Designing a nanobody against head decoration protein

Target, head decoration protein: MLNNTGIKKETYGSGKQILFAVEHQVSMGIVVDQSVGVTEETKKIAKAGTPLTGNIDARGTAFTAATTSTDSNAVGILLHDVDVTVDDNNGAILLFGFVNTNMIDDTTKAKITADVKKALPMITFAAC

Starting nanobody, numbered sequentially along the chain: EVQLVESGGRLVRTGGSLRLSCAASGYTYSIYITGWFRQAPGKEREVVAAILSIGDSGWYADSVKGRFTISRDNAKNTVYLQMNSLKPEDTAVYYCARKSLTGGQGPGPGDFDYWGQGTQVTVSS

Co-folded model of the target and the binder:
């Protein structure tokens, strides 16, 4: 059973791309908990690059921000900004792939700690 | 509860090949990571390769890229590590481990949840 191979065409709107090897990814649709969002003017936005925790086998149950300290519970990385101003919302979680940390805002990049990276052995992080 | 049993470790010559198997039993319908780790004498345990239960992409440590291949057979609930062009530096006890992607599971959320007993690989000069 093969799932999404991560192939992505750039015909969409202004979404930010945090991957440097887009053709080599495994990602899945999830629900993003409103609590992941940070306030940006009048909106609450869950930011691409945020380490997330949740149950991949029950992706309809909203994913929350992972702990970033010792024994991080991260299971993946939020792939795109998600507007959670009104409620939880649909997003995508990266399970395998190649993340360019220079495409992640500084506040969110700070959450990608050594402990988070240890929890995510299938994800490569590089400043490129 | 998941039990993991490694097999296939033995003595091989430099340049040789060896295939390790990690057979799992127990509940198997979760999306999960299976990883191969190794620990050489006097060294910290390190991840060698990993594969998701879905898709067909494997992750590899730089030291083994191009030489090792991780694969899986979901019907047999088994993950393999094909090791080619073996070097004395590959000598270690090899462990398979499984991480359920359910968050908040077990002690040490960054650690894999289930581990095998290990199989010794020795590469002679």
């Amino acid at each position: 059973m093969l799932n999404n191979t991560g192939i992505k065409k750039e015909t969409y709107g202004s979404g930010k791309q945090i991957l440097f090897a887009v053709e080599h990814q495994v990602s899945m649709g999830i629900v993003v908990d409103q609590s992941v969002g940070v306030t940006e003017e009048t909106k609450k936005i869950a930011k691409a690059g945020t380490p997330l925790t949740g149950n991949i086998d029950a992706r309809g149950t909203a994913f929350t921000a992972a702990t970033t300290s010792t024994d991080s519970n991260a299971v993946g990385i939020l792939l795109h900004d998600v507007d959670v101003t009104v409620d939880d919302n649909n997003g995508a979680i990266l399970l395998f792939g190649f993340v360019n940390t220079n495409m992640i805002d500084d506040t969110t990049k700070a959450k990608i700690t050594a402990d988070v990276k240890k929890a995510l052995p299938m994800i490569t992080f590089a400043a490129c | 509860e998941v039990q993991l049993v490694e097999s296939g470790g033995r003595l091989v010559r430099t340049g040789g090949s060896l295939r390790l198997s990690c057979a799992a039993s127990g509940y198997t319908y979760s999306i999960y990571i299976t990883g191969w780790f190794r620990q050489a004498p006097g060294k910290e345990r390190e991840v060698v390769a990993a594969i998701l239960s879905i898709g067909d992409s494997g992750w590899y440590a730089d030291s083994v890229k191009g030489r090792f291949t991780i694969s899986r057979d979901n019907a047999k609930n088994t993950v393999y590590l094909q090791m080619n062009s073996l070097k004395p530096e590959d000598t270690a006890v090899y462990y398979c481990a499984r991480k359920s992607l359910t968050g908040g599971q077990g002690p040490g959320p960054g650690d894999f949840d289930y581990w095998g007993q290990g199989t010794q690989v020795t590469v002679s000069s």

Every structure and binding outcome here is a computed prediction, not a measurement.

Step 1. What does the binder edit K99->Y, in CDR3, mean for binding? Result: reduced binding is predicted. K99 only grazes target A74 and A119, and with tyrosine there the binder cannot be placed with confidence. A rigid ring may fit poorly where a flexible lysine sits. The starting design remains the incumbent, the best so far and the base for the next edit.

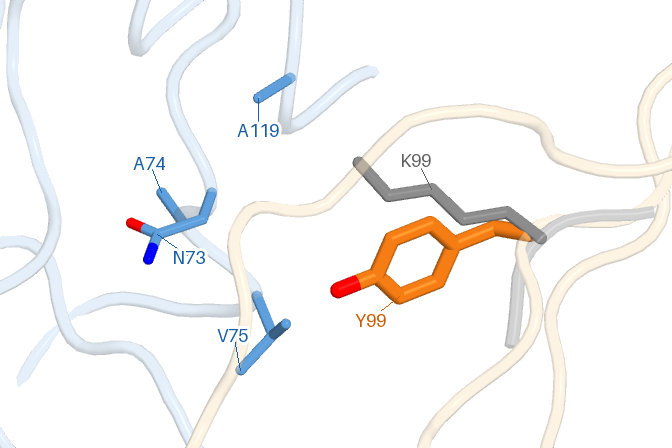
Binder edit K99->Y laid onto the earlier pose, with the old side chain gray, the new one orange and target N73, A74, V75 and A119 blue. The close-ups each come from a single predicted structure, whose polar contacts are dashed; only those that persist from model to model count as bonds in the text.

Step 2. Might S57->P, in CDR2, be expected to weaken binding? Result: no, the variant should bind better. Serine touches target F96, while proline reaches H24 and V26 as well. Its nonpolar ring plausibly suits this largely hydrophobic patch and may stiffen the loop. Binder S30 adds a backbone hydrogen bond to target D57, although binder W59 loses its bond to the target P121 backbone and binder P109 leaves target D71 and S72. The edit is kept.

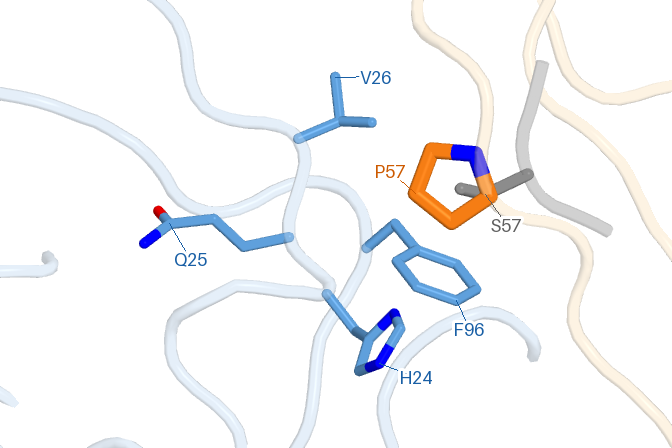
Binder edit S57->P with target H24, Q25, V26 and F96.

Step 3. What does Y29->S, in CDR1, do to affinity? Result: it lowers the predicted affinity. Both side chains merely brush target D57. Elsewhere, binder L101 gains contact with target V75, but binder S30 loses its backbone hydrogen bond to target D57. Tyrosine may therefore help indirectly, by positioning CDR1 in this pose. The incumbent stays.

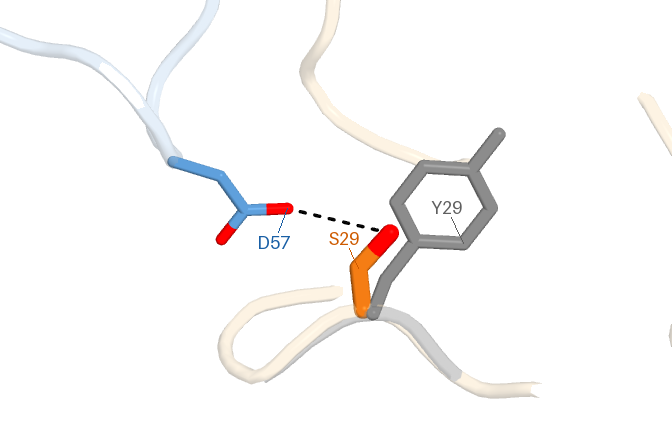
Binder edit Y29->S beside target D57.

Step 4. How is binding affected by L101->I, in CDR3? Result: very negatively, according to the prediction. L101 rests against target I56 and L95 and shares a backbone-to-backbone hydrogen bond with I56. The isoleucine variant has no reliable pose. The two residues are the same size, so branching closer to the backbone may be what spoils the fit. Leucine is retained.

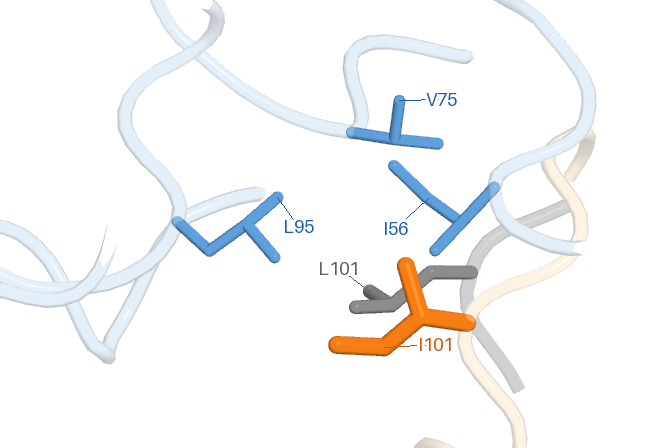
Binder edit L101->I with target I56, V75 and L95.

Step 5. Is I31->Y, in CDR1, worth synthesizing if the goal is tighter binding? Result: likely so, as it is predicted to bind better. Tyrosine keeps isoleucine's contacts with target M28 and I56, and lies against D57 in place of a backbone hydrogen bond to it. Binder I33 also gains target P121. The broader ring seems to outweigh the losses: binder S30's side-chain hydrogen bond to target D57, and the contacts of binder A50 and W59 with target M122 and F96, respectively. The incumbent now carries Y31 and P57.

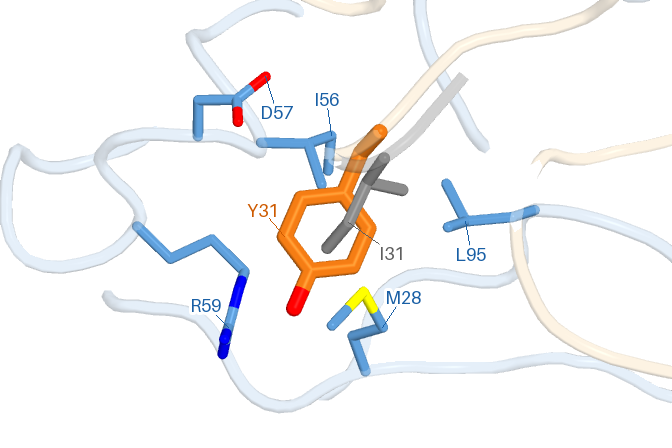
Binder edit I31->Y with target M28, I56, D57, R59 and L95.

Step 6. What is the binding consequence of S30->G, in CDR1? Result: greatly reduced binding is predicted. S30 hydrogen-bonds to target D57 through its backbone. Glycine could in principle do the same, yet the variant finds no convincing placement, perhaps because glycine lets the loop move too freely. The edit is dropped.

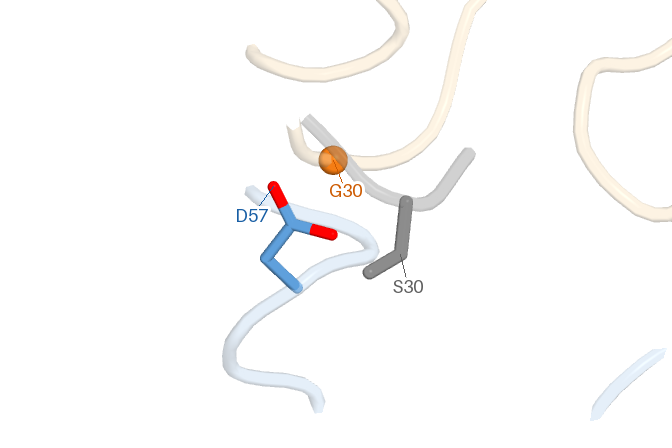
Binder edit S30->G beside target D57.

Step 7. Might the P57->S variant, in CDR2, bind more poorly? Result: yes, far poorer binding is expected. Proline sits against target V26 and F96, and restoring serine leaves the pose uncertain. This agrees with step 2 and suggests that the rigid, nonpolar ring still matters once binder Y31 is present. Proline stays.

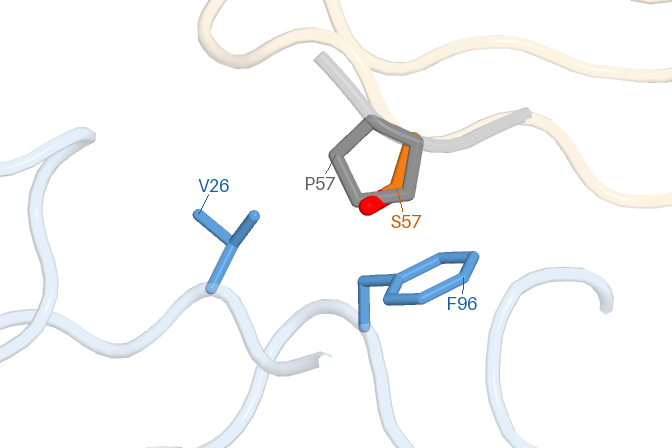
Binder edit P57->S laid onto the earlier pose, with target V26 and F96.

Step 8. What happens to affinity with I33->L, in CDR1? Result: the computed affinity falls sharply. I33 nestles against target P121 and M122, whereas leucine yields no dependable complex. As in step 4, the swap preserves size and hydrophobicity, so side-chain shape is the likely issue. The incumbent is unchanged.

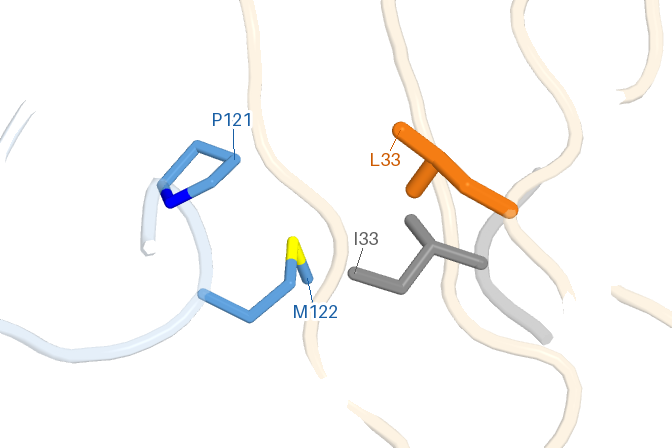
Binder edit I33->L with target P121 and M122.

Step 9. How does binding respond to Y31->F, in CDR1? Result: negatively, with a large predicted loss. Y31 lies against target M28, I56 and D57, and without its hydroxyl the binder has no trustworthy pose. A polar tip may suit the neighborhood of target D57, but the hydroxyl shows no hydrogen bond to the target, so the contacts do not explain a loss this large. Tyrosine is retained.

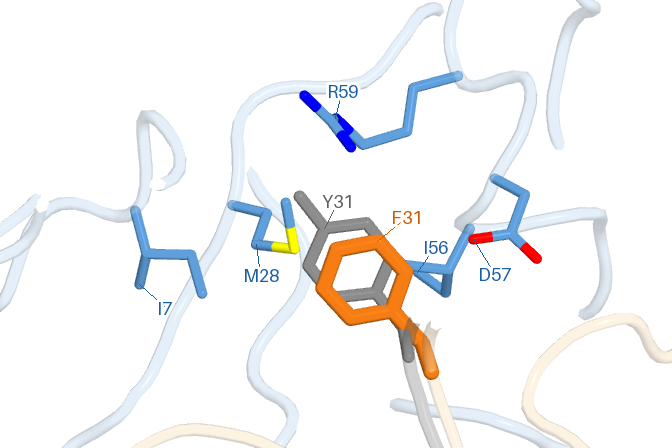
Binder edit Y31->F with target I7, M28, I56, D57 and R59.

Step 10. Is Y31->V, in CDR1, worth making for tighter binding? Result: no, it is predicted to bind worse. Valine behaves much like the original isoleucine, touching target M28 and I56 and making a backbone hydrogen bond to D57. Binder S30 also regains its side-chain bond to that aspartate. These bonds apparently do not make up for the wider surface of tyrosine, and the incumbent stands.

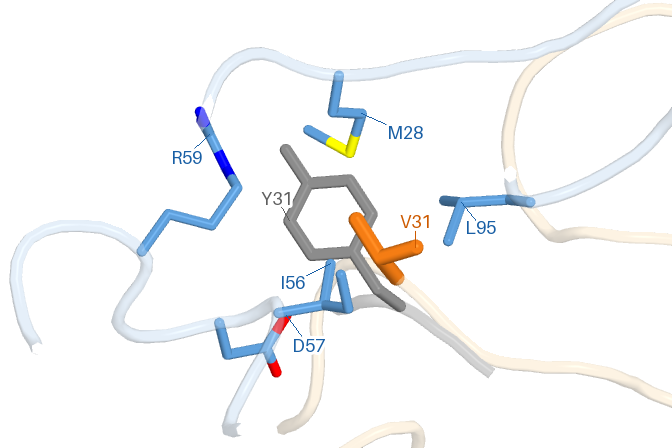
Binder edit Y31->V with target M28, I56, D57, R59 and L95.

Step 11. What does G55->R, in CDR2, mean for binding? Result: much weaker binding is predicted. Binder G55 makes only glancing contact with target V26, and the arginine variant cannot be positioned reliably. There may be too little room for a long, charged side chain, or the turn may need a backbone shape that favors glycine. The edit is not kept.

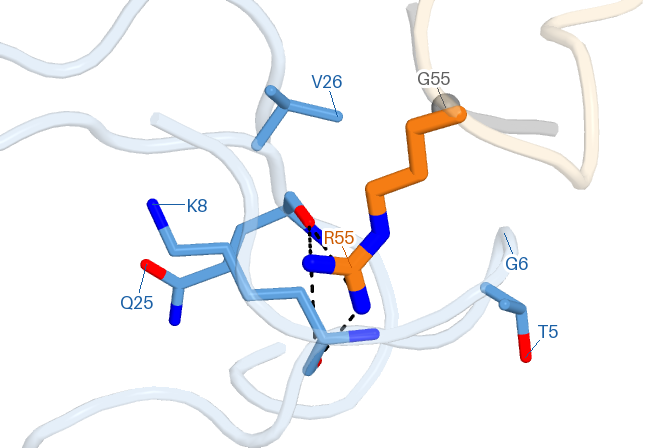
Binder edit G55->R with target T5, G6, K8, Q25 and V26.

Step 12. Might G55->K, at the same CDR2 position, be expected to weaken binding? Result: yes, it should bind far more poorly. Glycine's light touch on target V26 again gives way to an uncertain pose. Lysine and arginine are both long and positive, so these steps cannot separate the effects of bulk, charge and backbone shape. Glycine stays.

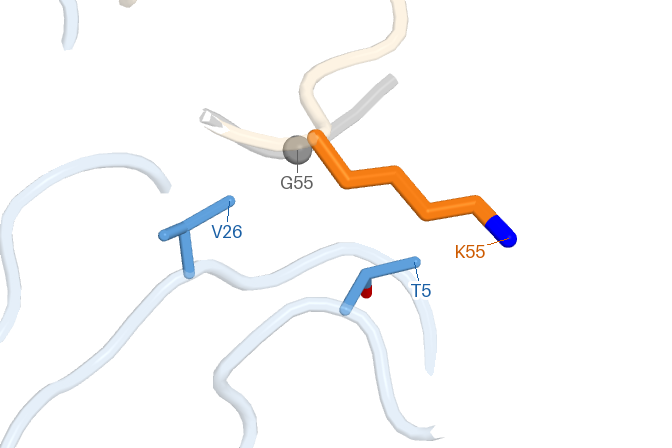
Binder edit G55->K laid onto the earlier pose, with target T5 and V26.

Step 13. What does T102->G, in CDR3, do to affinity? Result: it greatly lowers the predicted affinity. T102 leans on target N55, and the glycine variant has no well-defined binding mode. Removing the side chain probably costs that contact and may loosen the backbone beside binder L101. The incumbent holds.

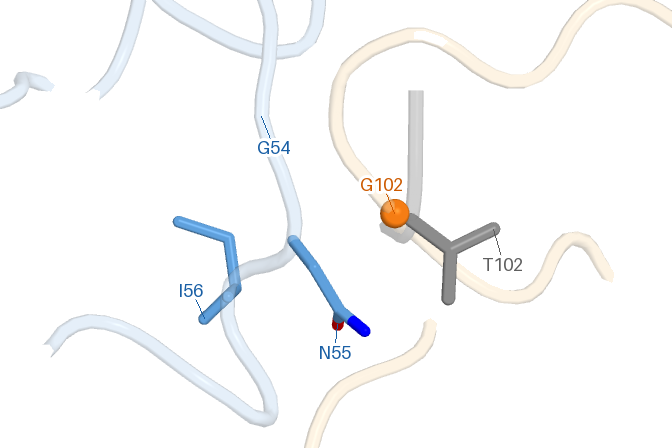
Binder edit T102->G laid onto the earlier pose, with target G54, N55 and I56.

Step 14. How is binding affected by A50->S, in CDR2? Result: negatively, and by a wide margin in the prediction. A50 only skims target M122, yet serine leaves the binder's placement in doubt. So faint a contact explains little, though a hydroxyl may be unwelcome in these nonpolar surroundings. Alanine is retained.

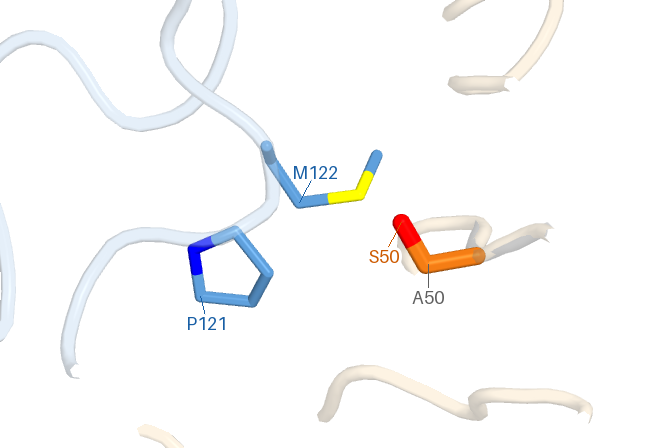
Binder edit A50->S laid onto the earlier pose, with target P121 and M122.

Step 15. With binder Y31 now in place, is the CDR1 edit Y29->S worth synthesizing for tighter binding? Result: no, far worse binding is predicted. In this incumbent Y29 rests against target D57, and serine replaces that contact with a hydrogen bond. Binder A50 gains target M122, while binder I33 loses target P121. In this pose, the new bond seems a poor exchange for the ring's support of CDR1. The edit is dropped.

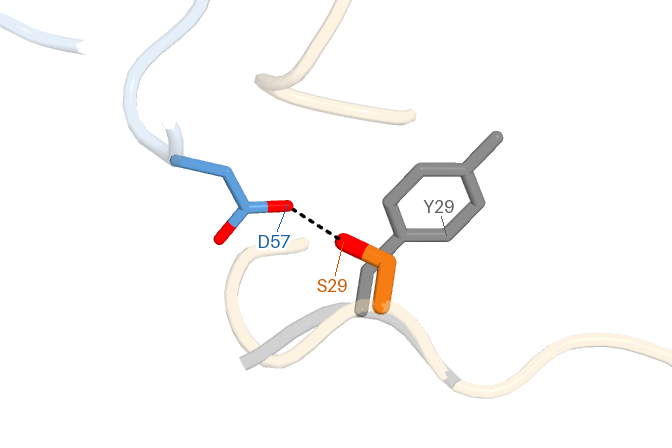
Binder edit Y29->S beside target D57.

Step 16. What is the binding consequence of P107->L, in CDR3? Result: enhanced binding is predicted. Proline has no lasting contact with the target, whereas leucine reaches target P121, and the pose shifts. Binder P57 regains target H24, binder T102 hydrogen-bonds to target D57, and binder Q105 bonds to the backbone of target L95. In exchange, binder Y29 and S30 let go of target D57, and binder I33 leaves P121. The longer nonpolar side chain appears to move some of the load from CDR1 to CDR3. This variant becomes the incumbent.

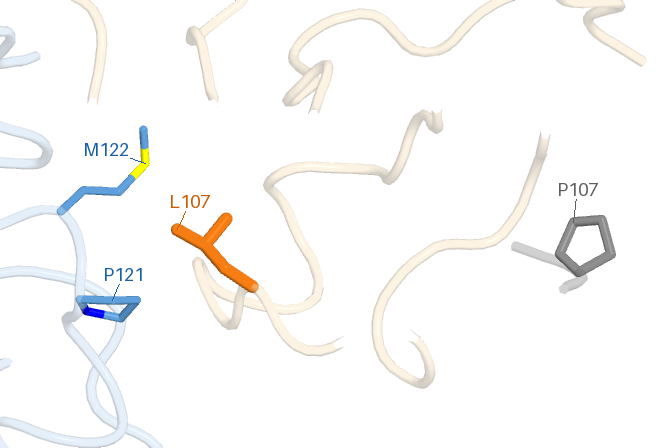
Binder edit P107->L with target P121 and M122, the old binder laid onto the new pose.

Step 17. With binder L107 present, might Y29->S in CDR1 be expected to weaken binding? Result: no, predicted binding is about the same. Y29 now has no consistent target contact, and serine adds a hydrogen bond to target D57. Binder L101 gains target L95, and binder T102 bonds to the backbone of target I56, with no clear net benefit. The shifted pose seems to depend less on this tyrosine than the poses of steps 3 and 15 do. The incumbent stays.

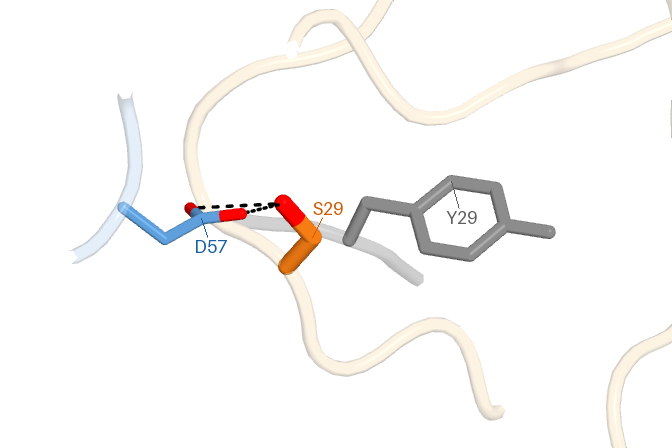
Binder edit Y29->S beside target D57.

The best design overall carries I31->Y, S57->P and P107->L. It is predicted to bind far better than the start, and its interface is modelled with confidence.

Final sequence: EVQLVESGGRLVRTGGSLRLSCAASGYTYSYYITGWFRQAPGKEREVVAAILSIGDPGWYADSVKGRFTISRDNAKNTVYLQMNSLKPEDTAVYYCARKSLTGGQGLGPGDFDYWGQGTQVTVSS

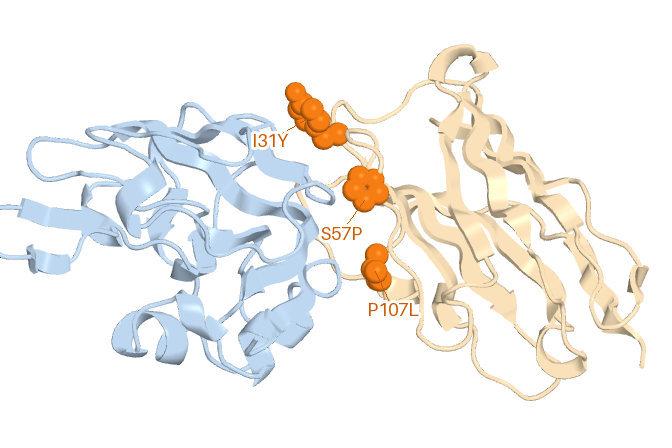
The whole final complex, with the target pale blue, the binder pale orange and the side chains that differ from the start as orange spheres.

What does this target want from a binder? The predictions favor well-fitted, mostly nonpolar side chains over its hydrophobic strand residues and the neighboring loops. In CDR1, that means tyrosine at binder position 31, against target M28 and I56, and isoleucine at 33, against target M122. In CDR2, they favor proline at 57, against target H24, V26 and F96. Binder L52, I54 and W59 together cover target V26, M28 and M122, with W59 also bonding to the target P121 backbone, though no step tests these positions.

In CDR3, the predictions favor leucines at binder positions 101 and 107, meeting target I56 and P121, respectively. Polar residues complete the fit. Binder T102 touches target N55 and hydrogen-bonds to D57, while the untested binder Q105 lies along target L120 to M122 and bonds to the backbones of L95 and M122.

The predictions disfavor exchanging leucine and isoleucine at binder positions 33 and 101, glycine at 30 or 102, long positive side chains at 55, serine at 50 or 57, tyrosine at 99, and phenylalanine or smaller branched residues at 31. Most of these preferences are seen before the pose shifts, and binder position 29 shows why that matters: serine is costly there in the earlier designs and about neutral once L107 is present.